Engineer: The target is ribosomal RNA small subunit methyltransferase E from Thermodesulfobacteriota: MYSVSTRSLMRRFFTPQITFTHSSADLPRDVAHHISTVLRLRTDDRIVLCDGRGGCAECRIDEISPKRCRVTRLRHWLEQETALPVTLIQGLPHSDKLDLILQKTTELGVQQVRPVRCQRCQYPIAPAKAARKLERWQKIVTEAARQSERSWLPEVAALCSFEEALQHCDADVKLVLWEQADQPLQRVLPEISPDRVAVVVGPEGGLAQEEVALAVEHGFVAVGLGPRILRTETAGMALMAILQYQYGDLNRIPREQIVSE

The starting binder is a nanobody: EVQLVESGGGLVQPGGSLRLSCAASGFTFSSYAMHWVRQAPGKGLEWIGRIGKRGFTDYAPSLKSLVTISRDNSKNTLYLQMNSLRAEDTATYYCVRGGRGYGRRILDHWGQGTTVTVSS

Co-folded model of the target and the binder:
Amino acid sequence: MYSVSTRSLMRRFFTPQITFTHSSADLPRDVAHHISTVLRLRTDDRIVLCDGRGGCAECRIDEISPKRCRVTRLRHWLEQETALPVTLIQGLPHSDKLDLILQKTTELGVQQVRPVRCQRCQYPIAPAKAARKLERWQKIVTEAARQSERSWLPEVAALCSFEEALQHCDADVKLVLWEQADQPLQRVLPEISPDRVAVVVGPEGGLAQEEVALAVEHGFVAVGLGPRILRTETAGMALMAILQYQYGDLNRIPREQIVSE
Amino acid sequence: EVQLVESGGGLVQPGGSLRLSCAASGFTFSSYAMHWVRQAPGKGLEWIGRIGKRGFTDYAPSLKSLVTISRDNSKNTLYLQMNSLRAEDTATYYCVRGGRGYGRRILDHWGQGTTVTVSS
């Protein structure tokens, strides 16, 4: 007799703070509720627990109810992030658009999203609400990562000013998307895969000329993306898809290629 | 054959520093991202950080101020500098090769590990 494992039997969950005692652990209540009530998994079912940094453990469910889930770790391994490391510096849009951007760029393999205050932002966030908003954004990203089966949890950075984001940006390719740019993305992208890319996308109103000039001072290259006006959420997603196709994992089928010299 | 050999482990007192090395052979070292990973006794695998082909690094947030990853492509050697060591840093430390480009989720080219013990 042989065991056949299917993807539907080994769902993935992020549990970065779990401590195993002799290979046994209790899951957080919200994870237990999701496993029991939403996914309706049972004792002896297998799941994968991920720490958000590629650490993964296959576990068997020993006890399950809406309020409690206890598991035994059967084995563990490390997974690499297959996506190109990309930071999306996103001019803060309306909250419905930001939610969509977070969800979809997570599916496309973003490593970090940094919302920023730009000159033409129309939907400011009061400082008193900033921490609560960040918590909400992190939950959106965590669920999107879980649903898309990522083992590396992307980060949503705290809201900051546009200039602060530029000053603290650490990437070997830096792009600012601007409708008035005079060079296409293709001309700017290097042949050899970069280690990390940062991209700036403006809010609904776009970037002011002064903001693009400031980005250029910080090593960003202004680029255009096609002849049509793109909504800010469309621009971010499209740019992510192009970068992940060119350098990342969208040009591959899982387990299709073993790395060789 | 891909080979990764860690060295530089040993006994160190709390608050001390240690530099680990990883000698790579059997592949074009400069074409690969490299990782450091550790496993404390009885614990799961903990990713420490990575360094890309062009030298950009990413670290686990809890370790970012305590570790530095570097590489010397002319010597095919990866380094991990660790500072302000504490007992919880006691672990086996592994050098791990990342994928060239993308296409593999499971990291499967590992060194044998070098053991670091932090004890007073």

How does it sit?

Analyst: The structures and binding effects here are computed, and would take experiments to confirm. Numbering is sequential along each chain, with no antibody scheme.

In the binder's CDR2, the backbone hydrogen-bonds to target D195 and R196, while F56 lies against target D170, A171, D172 and D195. Binder R54 and D58 form salt bridges with target D172 and R196, respectively. CDR3 runs along target L78 to Q80, and framework residues V37, L45, W47 and W110 cover the target's H76 to L78 stretch. This design is our first baseline.

Engineer: Suppose G52->K, D58->K and Y102->L go in together. What happens to binding?

Analyst: It is predicted to weaken. In the baseline, D58 pairs with target R196, and Y102 rests on target Y247, G248 and R252. Lysine could repel R196, but the mutant has no reliable pose, and no single swap can be blamed.

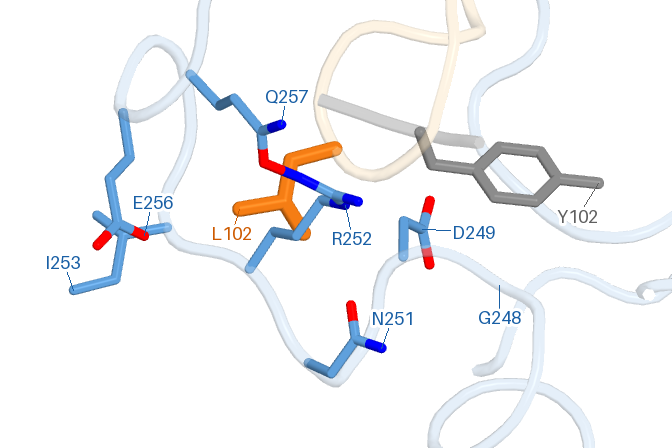
Y102->L is overlaid on the baseline pose near target G248 and R252, with the old side chain gray, the new one orange and target residues blue. The close-ups each come from a single predicted structure, whose polar contacts are dashed; the discussion ignores those that don't recur across predictions.

Engineer: Is G103->D worth making?

Analyst: Not for binding, where little change is expected. Glycine grazes target R252, R255 and Q257. The aspartate's backbone bonds to target Q80, but binder R104 and R105 lose their bonds to it, perhaps an even trade.

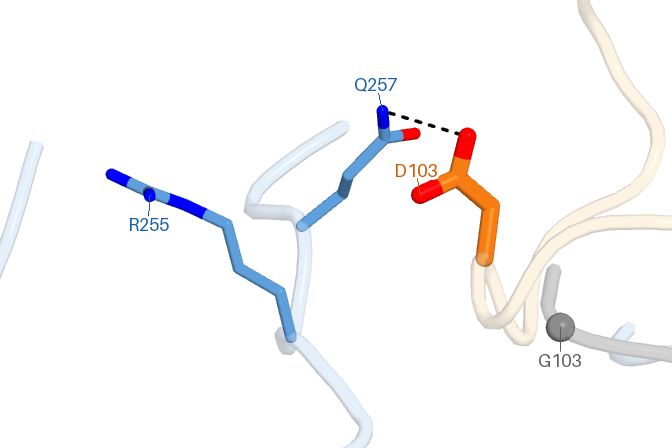
G103->D appears near target R255 and Q257, with the baseline overlaid on the new pose.

Engineer: How does affinity change with Y32->Q, G99->K and R105->V?

Analyst: Predicted affinity falls sharply. In the baseline, Y32 has no stable contact, while G99 and R105 bond through their backbones to target Q80. Disturbing CDR3 may be the cost, but no dependable pose emerges to show it.

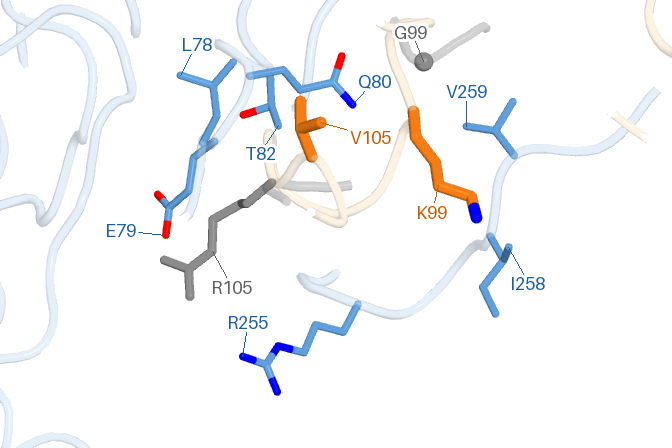
R105->V and G99->K are overlaid on the baseline pose near target E79 and Q80.

Engineer: Does R104->D gain affinity?

Analyst: Yes, predicted affinity improves, and this becomes the baseline. Both residues make the same backbone bond to target Q80, so the contacts don't explain it. An acid may simply suit the neighborhood of target R255 better.

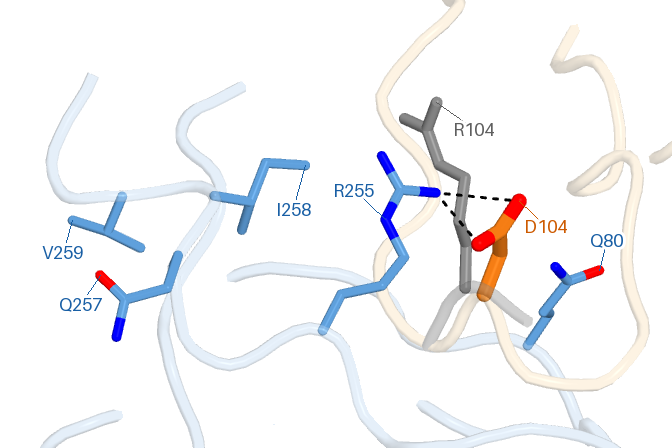
R104->D is shown with target Q80, R255 and Q257.

Engineer: Is binding preserved with R100->D?

Analyst: Preserved and greatly improved, by prediction, so D100 joins D104 in the baseline. Neither residue at this CDR3 position holds a target contact, but binder R105 and I106 gain backbone bonds to target Q257. The effect may be indirect, through loop shape or charge.

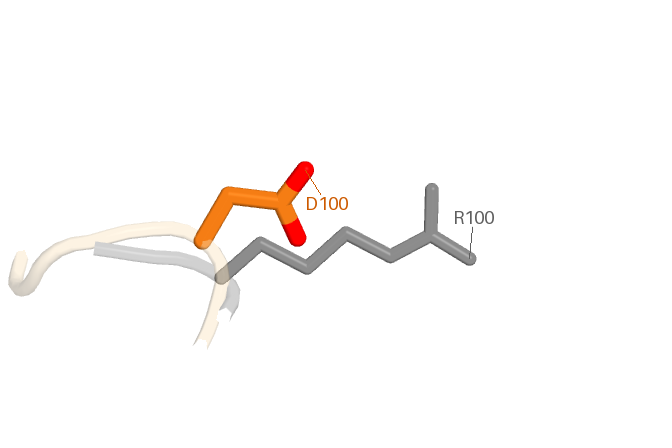
R100->D is shown with no target residue close enough to draw.

Engineer: Do G52->A, F56->I and R105->E make a better binder?

Analyst: No, a far worse one is predicted, with no trustworthy pose. The swaps remove F56's ring and put an acid where R105 now forms a salt bridge with target E79. Either could hurt, as could enlarging G52 beside target D195.

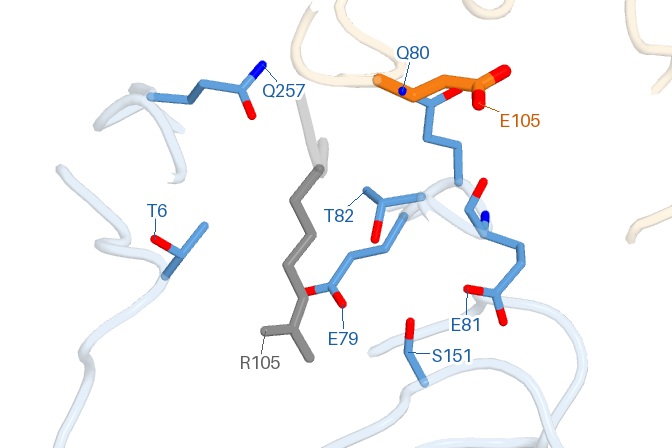
R105->E is overlaid on the baseline pose near target E79 and Q80.

Engineer: What would happen with R50->I?

Analyst: Binding is expected to weaken. R50, in CDR2, only brushes target P85 and Q111, and isoleucine makes no lasting contact. The pose shifts, and binder D58 trades its salt bridge with target R196 for a hydrogen bond to Q111, possibly a poor exchange.

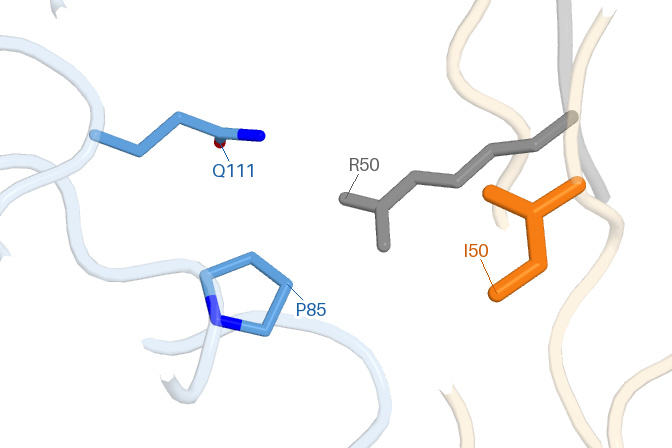
R50->I is shown with target P85 and Q111.

Engineer: Are R50->F, D104->T and I106->R worth making together?

Analyst: Probably not, as binding is predicted to fall steeply. F50 has no stable contact, and T104 loses the salt bridge that D104 makes with target R255 in this baseline. R106 gives up isoleucine's contacts with target V4 and Q257 and brings like charge near target R75. Their shares of the loss are unknown.

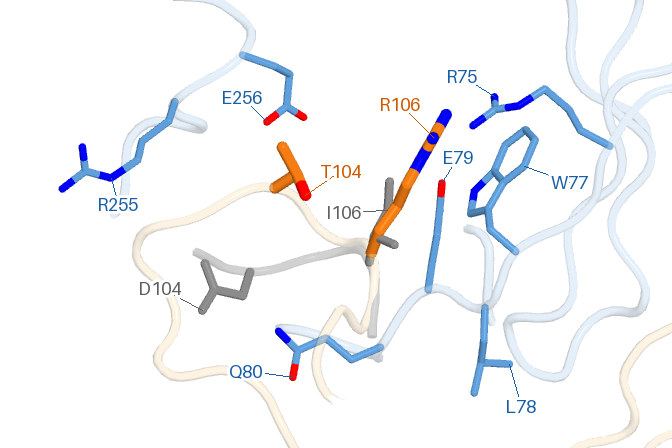
I106->R and D104->T are shown with target R75, W77 and R255.

Engineer: Describe the change in affinity from F56->W.

Analyst: Predicted affinity drops a long way. Tryptophan keeps much of the packing, but exchanges target D172 for R196, and CDR3 loses its backbone bonds to target Q257. The larger ring may unsettle the wider fit.

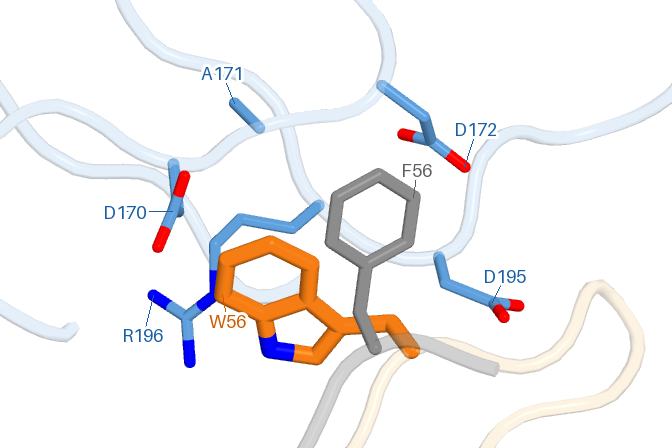
F56->W is shown with target D170, D172 and R196.

Engineer: Is F56->D a gain-of-affinity swap?

Analyst: No, it greatly reduces modelled affinity. Aspartate gains a salt bridge with target R196, but loses the ring's packing on target D170 to D172 and sits near D170's like charge. Binder R54 also loses its salt bridge. With tryptophan failing too, the site seems to favor a ring of phenylalanine's size.

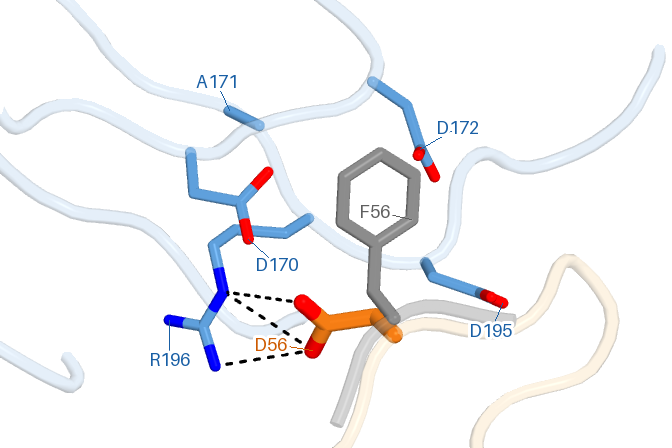
F56->D is shown with target D170, D195 and R196.

Engineer: Does the R50->Y mutant preserve binding?

Analyst: No, predicted binding is reduced. Tyrosine skims target P85 and Q111 just as arginine does, leaving the loss unexplained.

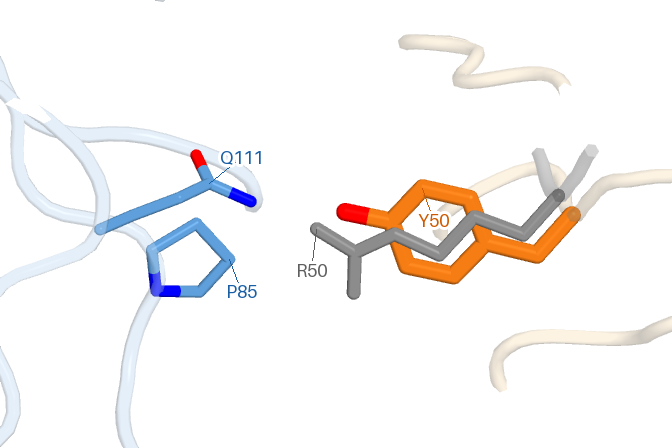
R50->Y is shown with target P85 and Q111.

Engineer: Do G55->E, D104->E and L107->F improve the binder?

Analyst: Yes, predicted binding improves, and all three enter the baseline. E55 keeps the backbone bond to target D195. E104 keeps the salt bridge with target R255, though not the contacts with Q80 and Q257. F107 lies against target L78, E79 and Q80, without leucine's backbone bond to L78. This mutant alone can't assign credit.

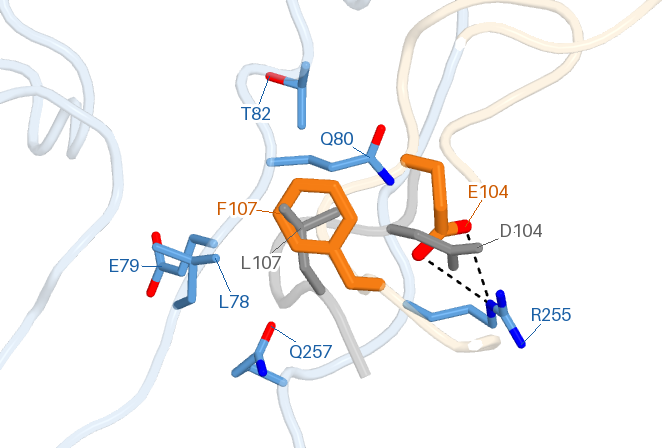
D104->E and L107->F are shown with target L78 to Q80 and R255.

Engineer: Suppose F107->L puts the leucine back. What happens?

Analyst: Binding is predicted to weaken. Leucine still touches target L78 and Q80 but loses E79, and binder I106 loses its backbone bond to Q80. The broader ring probably seats this part of CDR3 better.

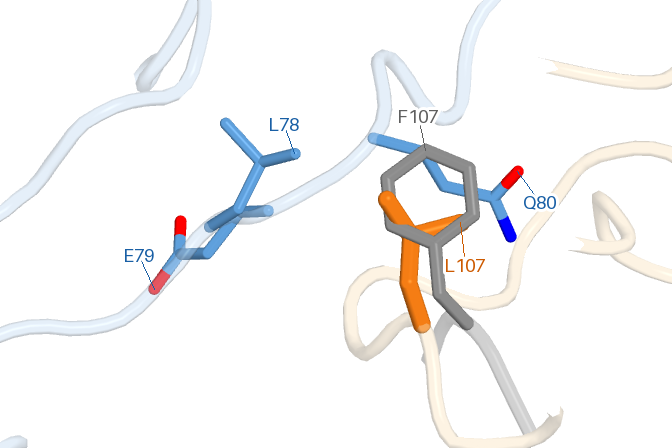
F107->L is shown with target L78, E79 and Q80.

Engineer: Is E55->G worth it?

Analyst: Not for binding, which is expected to stay about the same. Either residue bonds to target D195 through its backbone, so the side chain seems to matter little. The baseline keeps E55.

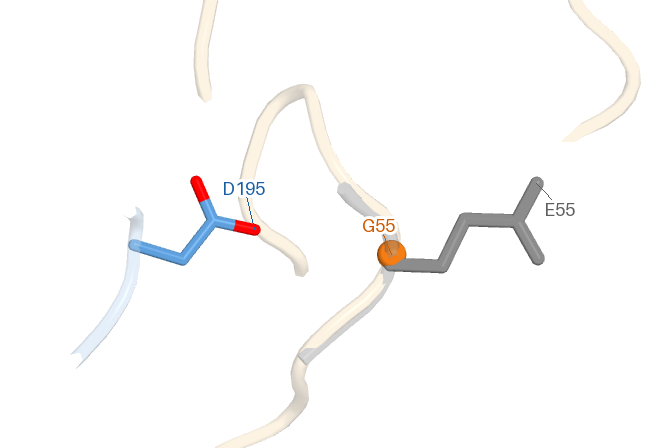
E55->G is shown with target D195.

Engineer: What does E104->D do to affinity?

Analyst: Predicted affinity falls heavily. The salt bridge with target R255 goes, aspartate only grazes target E81 and A83, and the pose shifts. Aspartate reaches R255 in an earlier baseline, so glutamate's extra length may matter specifically in the present loop arrangement.

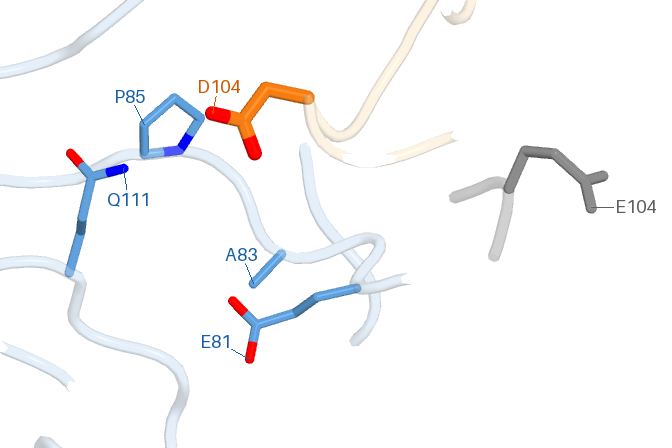
E104->D appears near target E81 and A83, with the baseline overlaid on the new pose.

Engineer: Do E104->D, R105->I and F107->L together raise affinity?

Analyst: No, computed affinity is much lower. The salt bridges to target R255 and E79 both disappear, although I105 still touches E79, and L107 has no lasting contact. That suggests a loosened CDR3, but the part played by R105->I isn't isolated.

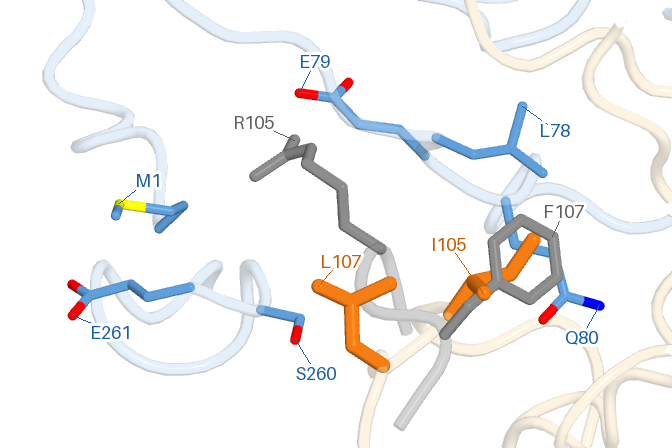
R105->I and F107->L appear near target L78 to Q80, with the baseline overlaid on the new pose.

Engineer: Which design comes out best overall?

Analyst: The one carrying G55->E, R100->D, R104->E and L107->F. It has a confidently modelled interface and is predicted to bind far better than the start: EVQLVESGGGLVQPGGSLRLSCAASGFTFSSYAMHWVRQAPGKGLEWIGRIGKREFTDYAPSLKSLVTISRDNSKNTLYLQMNSLRAEDTATYYCVRGGDGYGERIFDHWGQGTTVTVSS

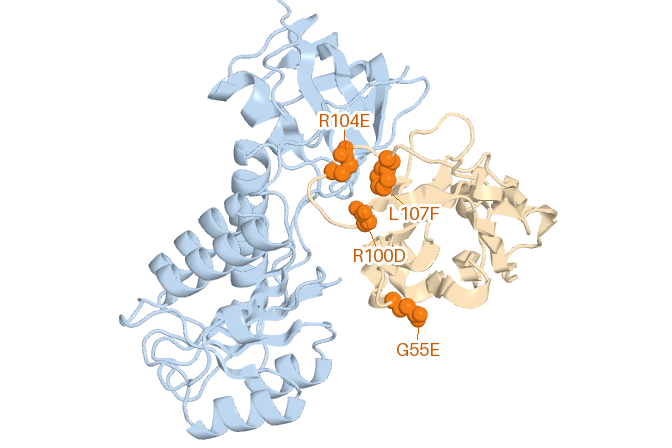
The whole complex shows the target in pale blue and the binder in pale orange, with side chains changed from the start as orange spheres.

Engineer: What does this target want from a binder?

Analyst: The predictions favor CDR2 backbone bonds to target D195 and R196, CDR3 backbone bonds to target Q80 and T82, and hydrophobic framework packing around target L78.

In CDR2, they favor phenylalanine at 56 over a bulkier ring or an acid, and arginine at 50 over isoleucine or tyrosine. Position 55 accepts glycine or glutamate. Binder R54 and D58 supply salt bridges, though neither is tested alone.

In CDR3, they favor aspartate at 100, glutamate at 104 to reach target R255, and phenylalanine at 107. Binder Y102 and I106 provide packing, and R105 pairs with target E79, but these are swapped only in combinations.

The predictions argue against arginine at 100 or 104, and against shortening E104 in the final loop. Charge appears to help only where it fits, since aspartate brings a large predicted gain at 100 and a large predicted loss at 56.